Student: The target is a bacterial DUF5615 domain-containing protein: MYDMRFLADMNISPLTVNTLKQEGFNVIRVSDLMPANTDDEIILPYAITNNYILITQDLDFTDMLALQGLTKPSVINIRLEYPTPARVARRVSDVVKNFQSELITGCVVSVDEISARYRLLPIKV

The starting binder is an antibody Fv: VH: QVQLVQSGAEVKKPGSSVKVSCKASGGTFSQLTIHWVRQAPGQGLEWMGGILPVADIADYNQRFKGRVTITADESTSTAYMELSSLRSEDTAVYYCARLDIFSSSGNYFDYWGQGTLVTVSS VL: DIVMTQTPLSLSVTPGQPASISCRSSQSLLKSSGKTLLHWYLQKPGQSPQLLIYFASNRFSGVPDRFSGSGSGTDFTLKISRVEAEDVGVYYCMQALYGRRTFGQGTKLEIK

Here is the predicted structure of the unmutated complex.
């Protein structure tokens, strides 16, 4: 938790990122580091090199991880019906608490209102 | 050779649920995402959501406010879309469409199912 | 959501003549790599949609070379150099930025 760094995709609101920061997470948005329209093919290697865990609300990074057979970076996929900043921040906190070793090793975590499930990387296609 | 075959037409009452199936063949199911798009009579196309079956991760259009559940069964190469709390405005043809992670670069739908008419009437 | 606006909504063309359909997005679909996340579909009468053009300008397999796409950023055009009877149907543009998909309203192509 303390040494984990998080990179939020552009589909994660600035309010959500601020809420996570206020709860003690080391998190920034993609637009804080590079242009907002930066391709996922650039973001993904950047996250690997700089030891970021990605937070996103779509399938794009997981598709790329599967396509390339990568073992990192870890991705937290938010699948909430109503992804308010408070709800997203709580679910991220729960995921980090429950899956810390898996997030360090390399995994994809899928999070909805009821459950969080992980799958170790690489994803076999 | 590539084919998406959907379940047959259904007539439903308001307040009920419908579950439409989409069986994929002629490709490698573990390399696909399956998406659902609906079309009300005389209207355009509306994306509902999609699933990456190999990772069991679904993504949804917020306009359905949690009424849509998309699932998949790798053993049968079949995806499902369930729409709950049906209303008359949900009367539409429901299409599945595939996206091959490798050949579609994760972005566009290359092949579509034949469509499933769901009629919601009292 | 990104709004996709097509013009015209209806188009009547003499066989053998060209047709042009415009699609405009409410924000840029251009990625830093130069890839443009805009795709064109045709829905023939009574049929499912079929892919024509992907990434703004690439013809999908089996699509006749009389179909071409152009544009970048927010303004896109689908052209048919010589309209044939089999080209009748509704044409849709679709954006796929940030994993979301929205379609234009559709352009109905008819033969006059």
């Amino acid at each position: 938790m303390y040494d984990m760094r998080f990179l939020a995709d552009m589909n994660i609101s600035p309010l959500t990122v601020n809420t996570l920061k206020q709860e003690g997470f080391n998190v920034i948005r993609v637009s804080d580091l590079m242009p907002a329209n930066t391709d996922d093919e650039i973001i993904l290697p950047y996250a690997i090199t700089n030891n970021y865990i990605l937070i996103t609300q779509d399938l794009d990074f997981t598709d790329m991880l599967a396509l390339q057979g990568l073992t990192k970076p870890s991705v937290i996929n938010i699948r909430l019906e109503y992804p308010t900043p408070a709800r997203v921040a709580r679910r991220v906190s729960d995921v980090v608490k429950n899956f810390q070793s898996e997030l360090i090793t390399g995994c994809v975590v899928s999070v909805d209102e009821i459950s969080a499930r992980y799958r170790l990387l690489p994803i076999k296609v | 050779q590539v084919q998406l075959v959907q379940s047959g037409a259904e007539v439903k009452k308001p307040g009920s649920s419908v579950k439409v199936s989409c069986k994929a063949s002629g490709g490698t199911f573990s390399q696909l995402t399956i998406h659902w798009v609906r079309q009300a009579p005389g209207q355009g196309l509306e994306w509902m959501g999609g699933i990456l079956p190999v990772a069991d991760i679904a993504d949804y259009n917020q306009r359905f406010k949690g009424r849509v559940t998309i699932t998949a069964d790798e053993s049968t190469s079949t995806a499902y879309m369930e729409l709950s709390s049906l209303r008359s405005e949900d009367t539409a043809v429901y299409y599945c469409a595939r996206l091959d992670i490798f050949s579609s670069s994760g972005n566009y739908f290359d092949y579509w199912g034949q469509g499933t008419l769901v009629t919601v009437s009292s | 959501d990104i709004v996709m606006t097509q013009t015209p909504l209806s188009l009547s063309v003499t066989p053998g003549q060209p047709a042009s359909i415009s699609c405009r997005s409410s924000q840029s679909l251009l990625k830093s790599s130069g890839k443009t996340l805009l795709h064109w579909y045709l829905q023939k009468p009574g049929q499912s949609p079929q892919l024509l053009i992907y990434f703004a300008s690439n013809r999908f397999s089996g699509v006749p070379d009389r179909f071409s796409g152009s544009g970048s950023g927010t303004d896109f055009t689908l052209k048919i150099s010589r309209v044939e009877a089999e080209d009748v149907g509704v044409y849709y543009c679709m954006q796929a930025l940030y994993g979301r998909r929205t379609f234009g309203q559709g352009t109905k192509l008819e033969i006059k």

How does it sit on the target?

Tutor: All structures and binding effects here come from prediction, not laboratory measurement. Numbering runs sequentially along each chain. In CDR-H2, heavy Leu52 and Ile57 rest against target Leu59 and Thr62, while heavy Asp56 pairs with target Arg117. CDR-H3 lies against target Asp63 and Leu67, and CDR-L1 makes polar contacts with target Asn37, Asp39 and Glu41.

Student: Light Lys31 lies against target Asp39. What does light Lys31 to Arg do?

Tutor: Predicted affinity falls, and the mutant has no reliable placement. The charge is conserved, so the broader end of arginine may fit this part of CDR-L1 less well.

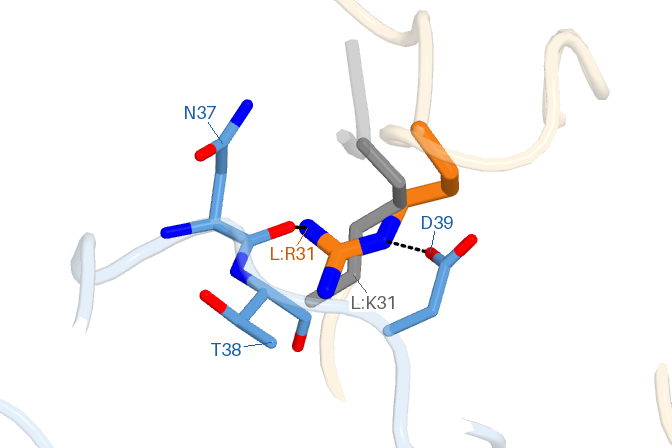
Light Lys31 to Arg, with the old side chain gray, the new one orange, and target Asn37, Thr38 and Asp39 blue. Dashes in these pictures mark polar contacts in a single prediction; the description keeps to bonds found in a majority of the models.

Student: Next door, the backbone of light Leu30 hydrogen-bonds to target Asn37. What about light Leu30 to Val?

Tutor: It is predicted to be damaging, so the starting design remains the running best. The docking becomes uncertain. Valine branches close to the backbone and might alter the loop's shape.

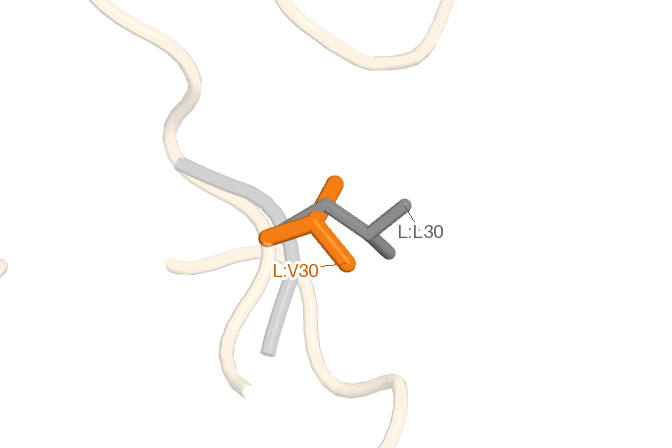
Light Leu30 to Val, overlaid on the earlier design's pose.

Student: Heavy Ala55 in CDR-H2 grazes target Thr62, Arg119 and Ile123, and heavy Phe102 in CDR-H3 rests on target Leu67 and Val125. How do heavy Ala55 to Leu and Phe102 to Ser fare together?

Tutor: Predicted affinity rises sharply, making this the running best. Heavy Leu55 now presses against all three residues that alanine grazed. Heavy Ser102 only brushes target Leu67, and heavy Asp59 loses contact with target Asp58. Leucine plausibly fills space that alanine leaves empty, though the two substitutions' contributions cannot be separated.

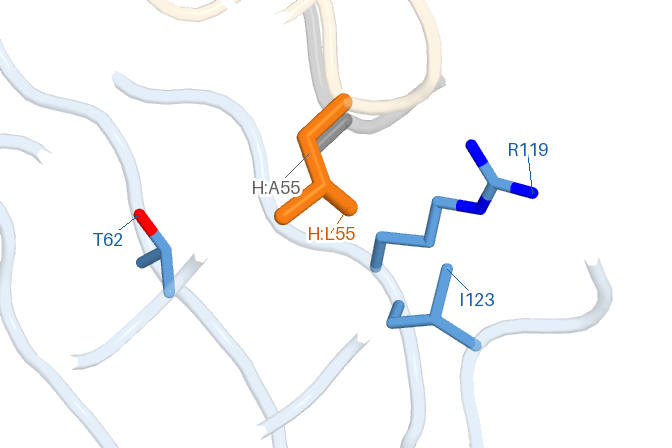
Heavy Ala55 to Leu beside target Thr62, Arg119 and Ile123.

Student: With heavy Leu55 against those three residues, what does heavy Leu55 to His do?

Tutor: The predicted effect is negative. The antibody adopts a different pose, with heavy His55 against target Tyr46. A polar ring may suit the original site less well than a flexible hydrocarbon.

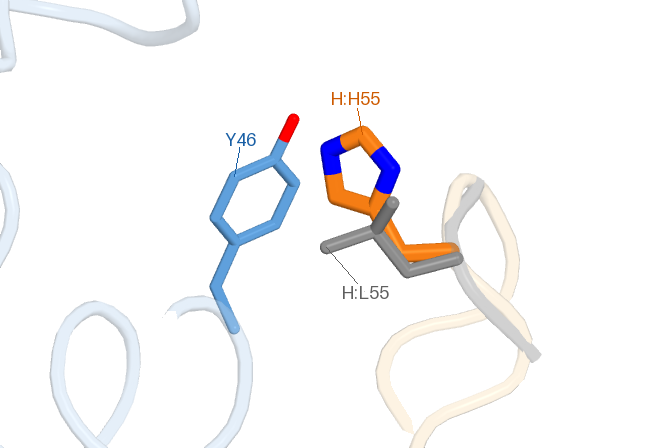
Heavy Leu55 to His near target Tyr46, with the old binder overlaid on the mutant's pose.

Student: Light Ser32 hydrogen-bonds to target Asn37 and Asp39, while light Arg100 in CDR-L3 skims target Gln57 and Asp58. What of light Ser32 to His with Arg100 to Tyr?

Tutor: The pair is predicted to be strongly deleterious, and no dependable complex emerges. Histidine may be too large to reproduce serine's close hydrogen bonding, but the tyrosine could also contribute.

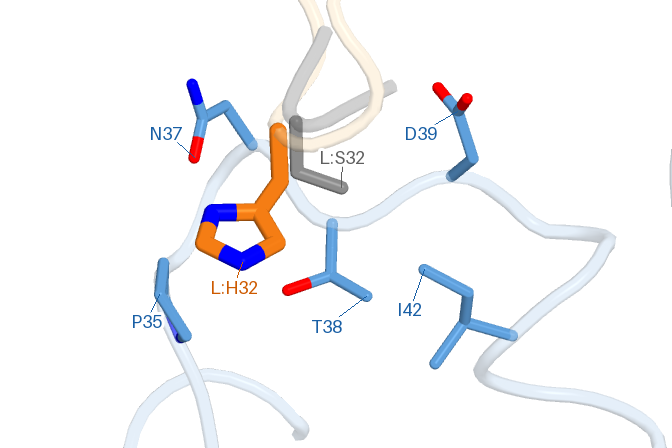
Light Ser32 to His among target Pro35, Asn37, Thr38, Asp39 and Ile42.

Student: Suppose heavy Leu55 to Tyr, at the site beside target Thr62, Arg119 and Ile123, comes with light Ser33 to Gly, where serine hydrogen-bonds to target Asp39?

Tutor: Predicted affinity decreases steeply, with the binding geometry unresolved. Tyrosine may crowd its site, while glycine removes a hydroxyl suited to a carboxylate and may loosen CDR-L1.

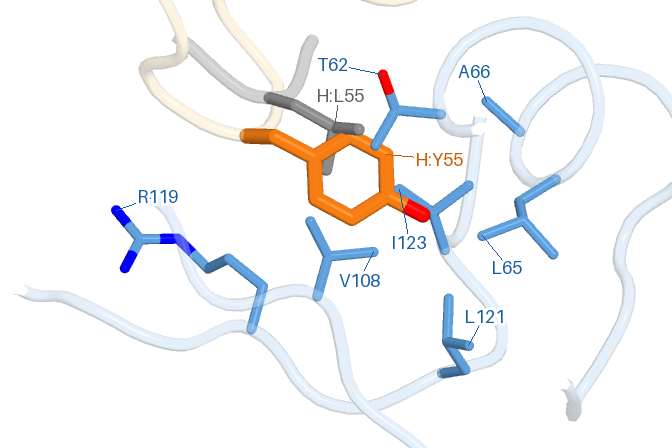
Heavy Leu55 to Tyr, with target residues including Thr62, Ala66, Arg119 and Ile123.

Student: And heavy Leu55 to Phe at that same site, with heavy Asp59 to Asn, where the CDR-H2 aspartate touches target Leu59?

Tutor: This mutant is predicted to be severely damaging and cannot be placed reliably. A rigid ring may fit poorly even without a hydroxyl, although the lost negative charge is another possible cause.

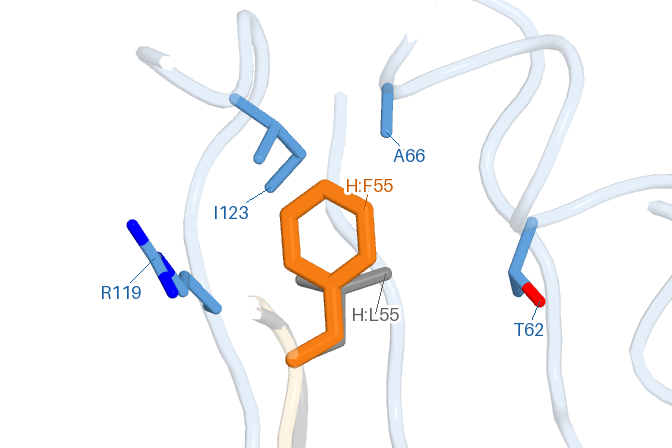
Heavy Leu55 to Phe, overlaid on the earlier pose beside target Thr62, Ala66, Arg119 and Ile123.

Student: Heavy Ser102 brushes target Leu67, and light Lys35 in CDR-L1 forms a salt bridge with target Glu41. What follows from heavy Ser102 to Asn with light Lys35 to Phe?

Tutor: The predicted effect is strongly negative, with no trustworthy pose. Phenylalanine cannot pair with glutamate, which is a likely cost, though the asparagine's share is unknown.

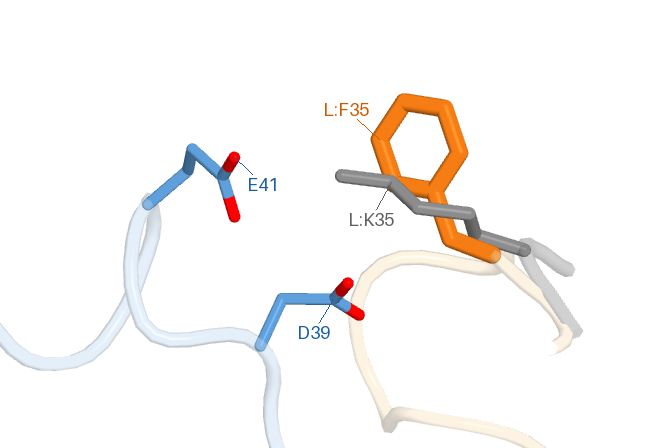
Light Lys35 to Phe, overlaid on the earlier pose near target Asp39 and Glu41.

Student: In the running best, heavy Thr33 in CDR-H1 lightly contacts target Leu59 and Asp63, and light Gly99 in CDR-L3 just reaches target Asp58 and Asp60. How about heavy Thr33 to Ser with light Gly99 to Arg?

Tutor: Predicted affinity falls a long way, and the docking is unclear. Arginine looks complementary to those aspartates, but the loop may need glycine's small size or flexibility. Losing threonine's methyl group could matter too.

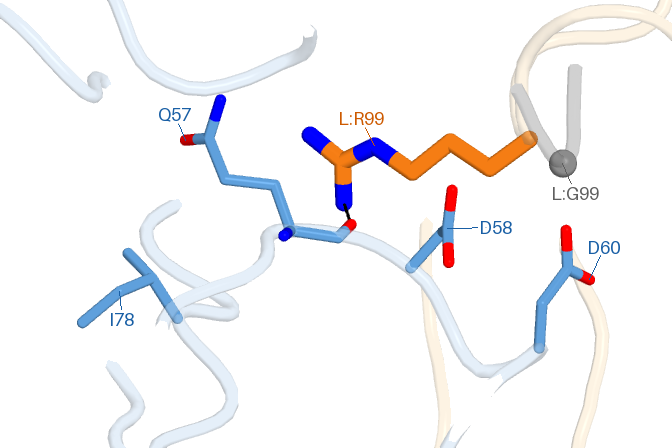
Light Gly99 to Arg with target Gln57, Asp58, Asp60 and Ile78.

Student: Back at the leucine against target Thr62, Arg119 and Ile123, and the serine near target Leu67, what do heavy Leu55 to Ser and Ser102 to Trp give?

Tutor: Together they are predicted to be roughly neutral, so the running best stays. The pose changes, however: heavy Ser55 touches target Pro45 and makes a backbone hydrogen bond to target Thr49, while heavy Trp102 lies on target Met34 and Pro35. These contacts may offset those lost, and they say little about either residue in the original pose.

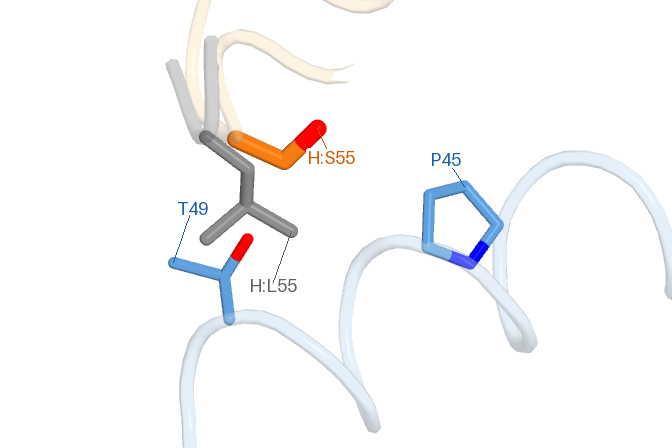
Heavy Leu55 to Ser near target Pro45 and Thr49, with the old binder overlaid on the mutant's pose.

Student: What about light Leu30 to Asn with Lys31 to Gln, at the positions touching target Asn37 and Asp39?

Tutor: Predicted affinity decreases greatly, and no convincing arrangement appears. Alongside the single substitutions at these positions, this suggests that CDR-L1 relies on its original side chains for shape or fit.

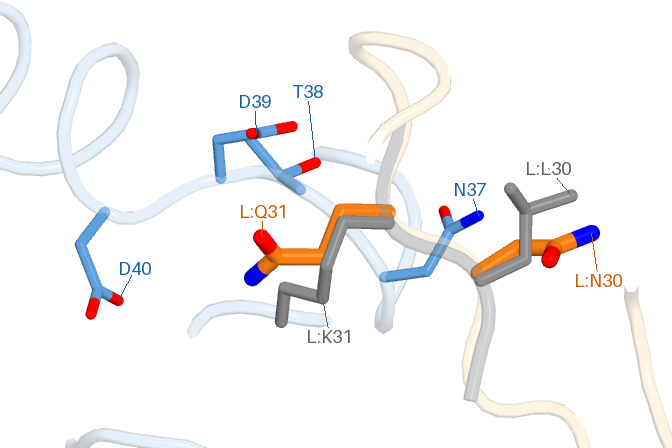
Light Leu30 to Asn and Lys31 to Gln beside target Asn37, Thr38, Asp39 and Asp40.

Student: In CDR-H2, heavy Ile51 grazes target Leu59 and heavy Asp59 rests against it. What happens with heavy Ile51 to Glu and Asp59 to Ser?

Tutor: They are predicted to be highly deleterious, leaving the pose undetermined. Those modest contacts do not readily explain it. Perhaps a charge in place of isoleucine disturbs the antibody's own packing.

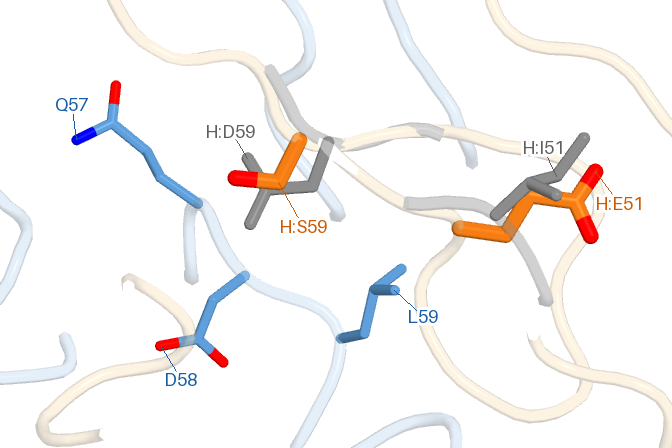
Heavy Ile51 to Glu and Asp59 to Ser, overlaid on the earlier pose near target Gln57, Asp58 and Leu59.

Student: Heavy Leu52 currently lies against target Thr62, with heavy Ser102 brushing target Leu67. What about heavy Leu52 to Ile with Ser102 to Gly?

Tutor: This mutant is predicted to be beneficial and becomes the running best. Heavy Ile52 contacts target Leu59, Thr62 and Asp63, while heavy Gly102 has no consistent partner. Heavy Thr33 gains a hydrogen bond to target Asp63, and light Ser32 settles against target Asn37. Isoleucine's branching may match this helical surface better, though glycine could also help by letting CDR-H3 adjust.

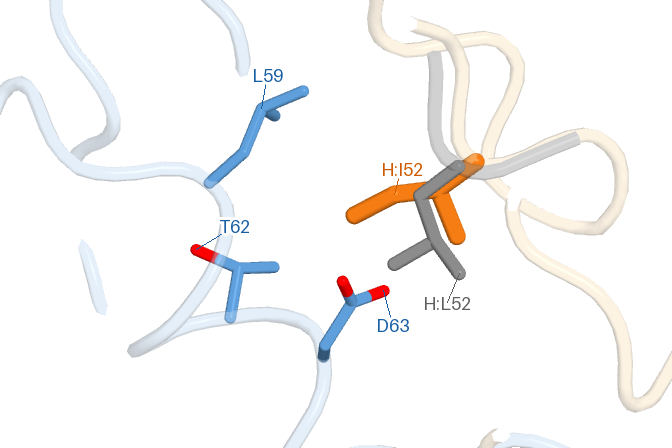
Heavy Leu52 to Ile with target Leu59, Thr62 and Asp63.

Student: Heavy Leu99 in CDR-H3 only just reaches target Asp63. What does heavy Leu99 to Arg do?

Tutor: Predicted affinity increases, and the substitution joins the running best. Heavy Arg99 forms salt bridges with target Asp60 and Asp63, so charge complementarity is the likely reason. New hydrogen bonds link heavy Asn107 to target Asp60 and light Lys31 to the backbone of target Thr38, and light Tyr98 meets target Asn11. Meanwhile, heavy Thr33 loses its hydrogen bond to target Asp63, and heavy Val54 its packing against target Ile123.

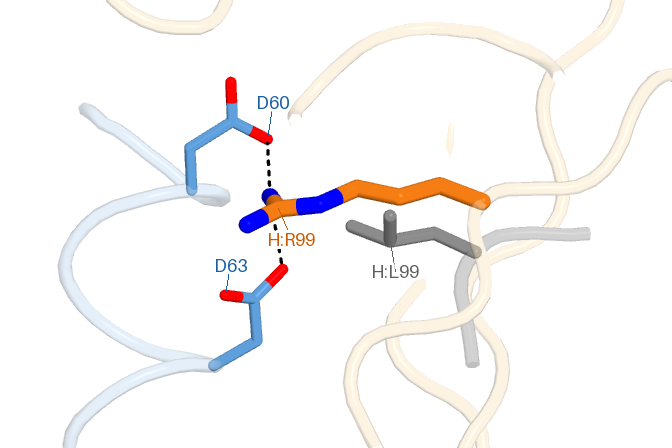
Heavy Leu99 to Arg beside target Asp60 and Asp63.

Student: Target Asp60 has that hydrogen bond from heavy Asn107 in CDR-H3 and a salt bridge from light Arg101 in CDR-L3. How does heavy Asn107 to Arg with light Arg101 to Leu compare?

Tutor: The predicted effect is negative, so neither is kept. Heavy Arg107 bridges to target Asp40 and Asp60, but light Leu101 makes no lasting contact. Among other shifts, heavy Arg99 loses its packing against target Asp60. The new salt bridges apparently fail to make up for the disturbed network.

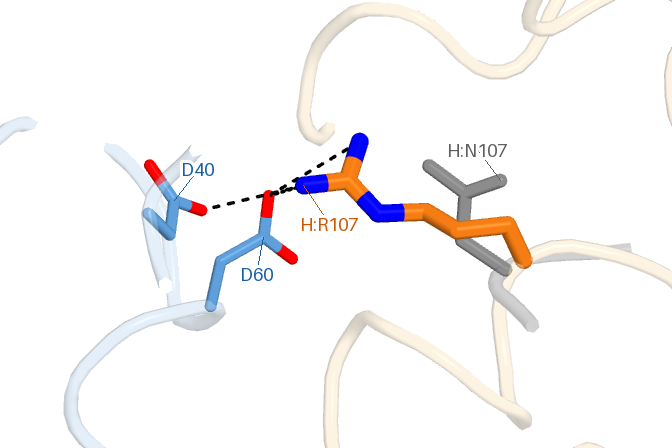
Heavy Asn107 to Arg near target Asp40 and Asp60.

Student: Which design ranks best overall?

Tutor: The one carrying heavy Leu52 to Ile, Ala55 to Leu, Leu99 to Arg and Phe102 to Gly, with the light chain unchanged. Its predicted affinity is far above the starting design's, with moderate confidence in the modelled interface.

Its sequence is: VH: QVQLVQSGAEVKKPGSSVKVSCKASGGTFSQLTIHWVRQAPGQGLEWMGGIIPVLDIADYNQRFKGRVTITADESTSTAYMELSSLRSEDTAVYYCARRDIGSSSGNYFDYWGQGTLVTVSS VL: DIVMTQTPLSLSVTPGQPASISCRSSQSLLKSSGKTLLHWYLQKPGQSPQLLIYFASNRFSGVPDRFSGSGSGTDFTLKISRVEAEDVGVYYCMQALYGRRTFGQGTKLEIK

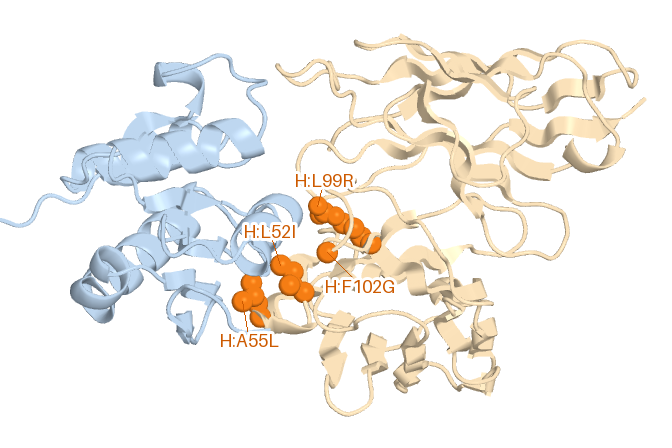
The whole final complex, with the target pale blue, the binder pale orange and side chains that differ from the start as orange spheres.

Student: So what does this target want from a binder?

Tutor: The predictions favor medium-sized aliphatic side chains in CDR-H2: heavy Ile52 and Ile57 around target Leu59, and heavy Leu55, which ends up against target Ala66 and Ile123. They also favor well-placed charges, with heavy Arg99 at target Asp60 and Asp63, light Arg101 at target Asp60, light Lys35 at target Asp39 and Glu41, and heavy Asp56 at target Arg117. In CDR-L1, they favor keeping light Leu30 and Lys31, along with the small hydroxyl side chains of light Ser32 and Ser33 beside target Asp39.

For this pose, they lean toward a small residue at heavy position 102, and away from rings at heavy 55, charge at heavy 51 and bulk at light 99, although most of that evidence comes from paired substitutions.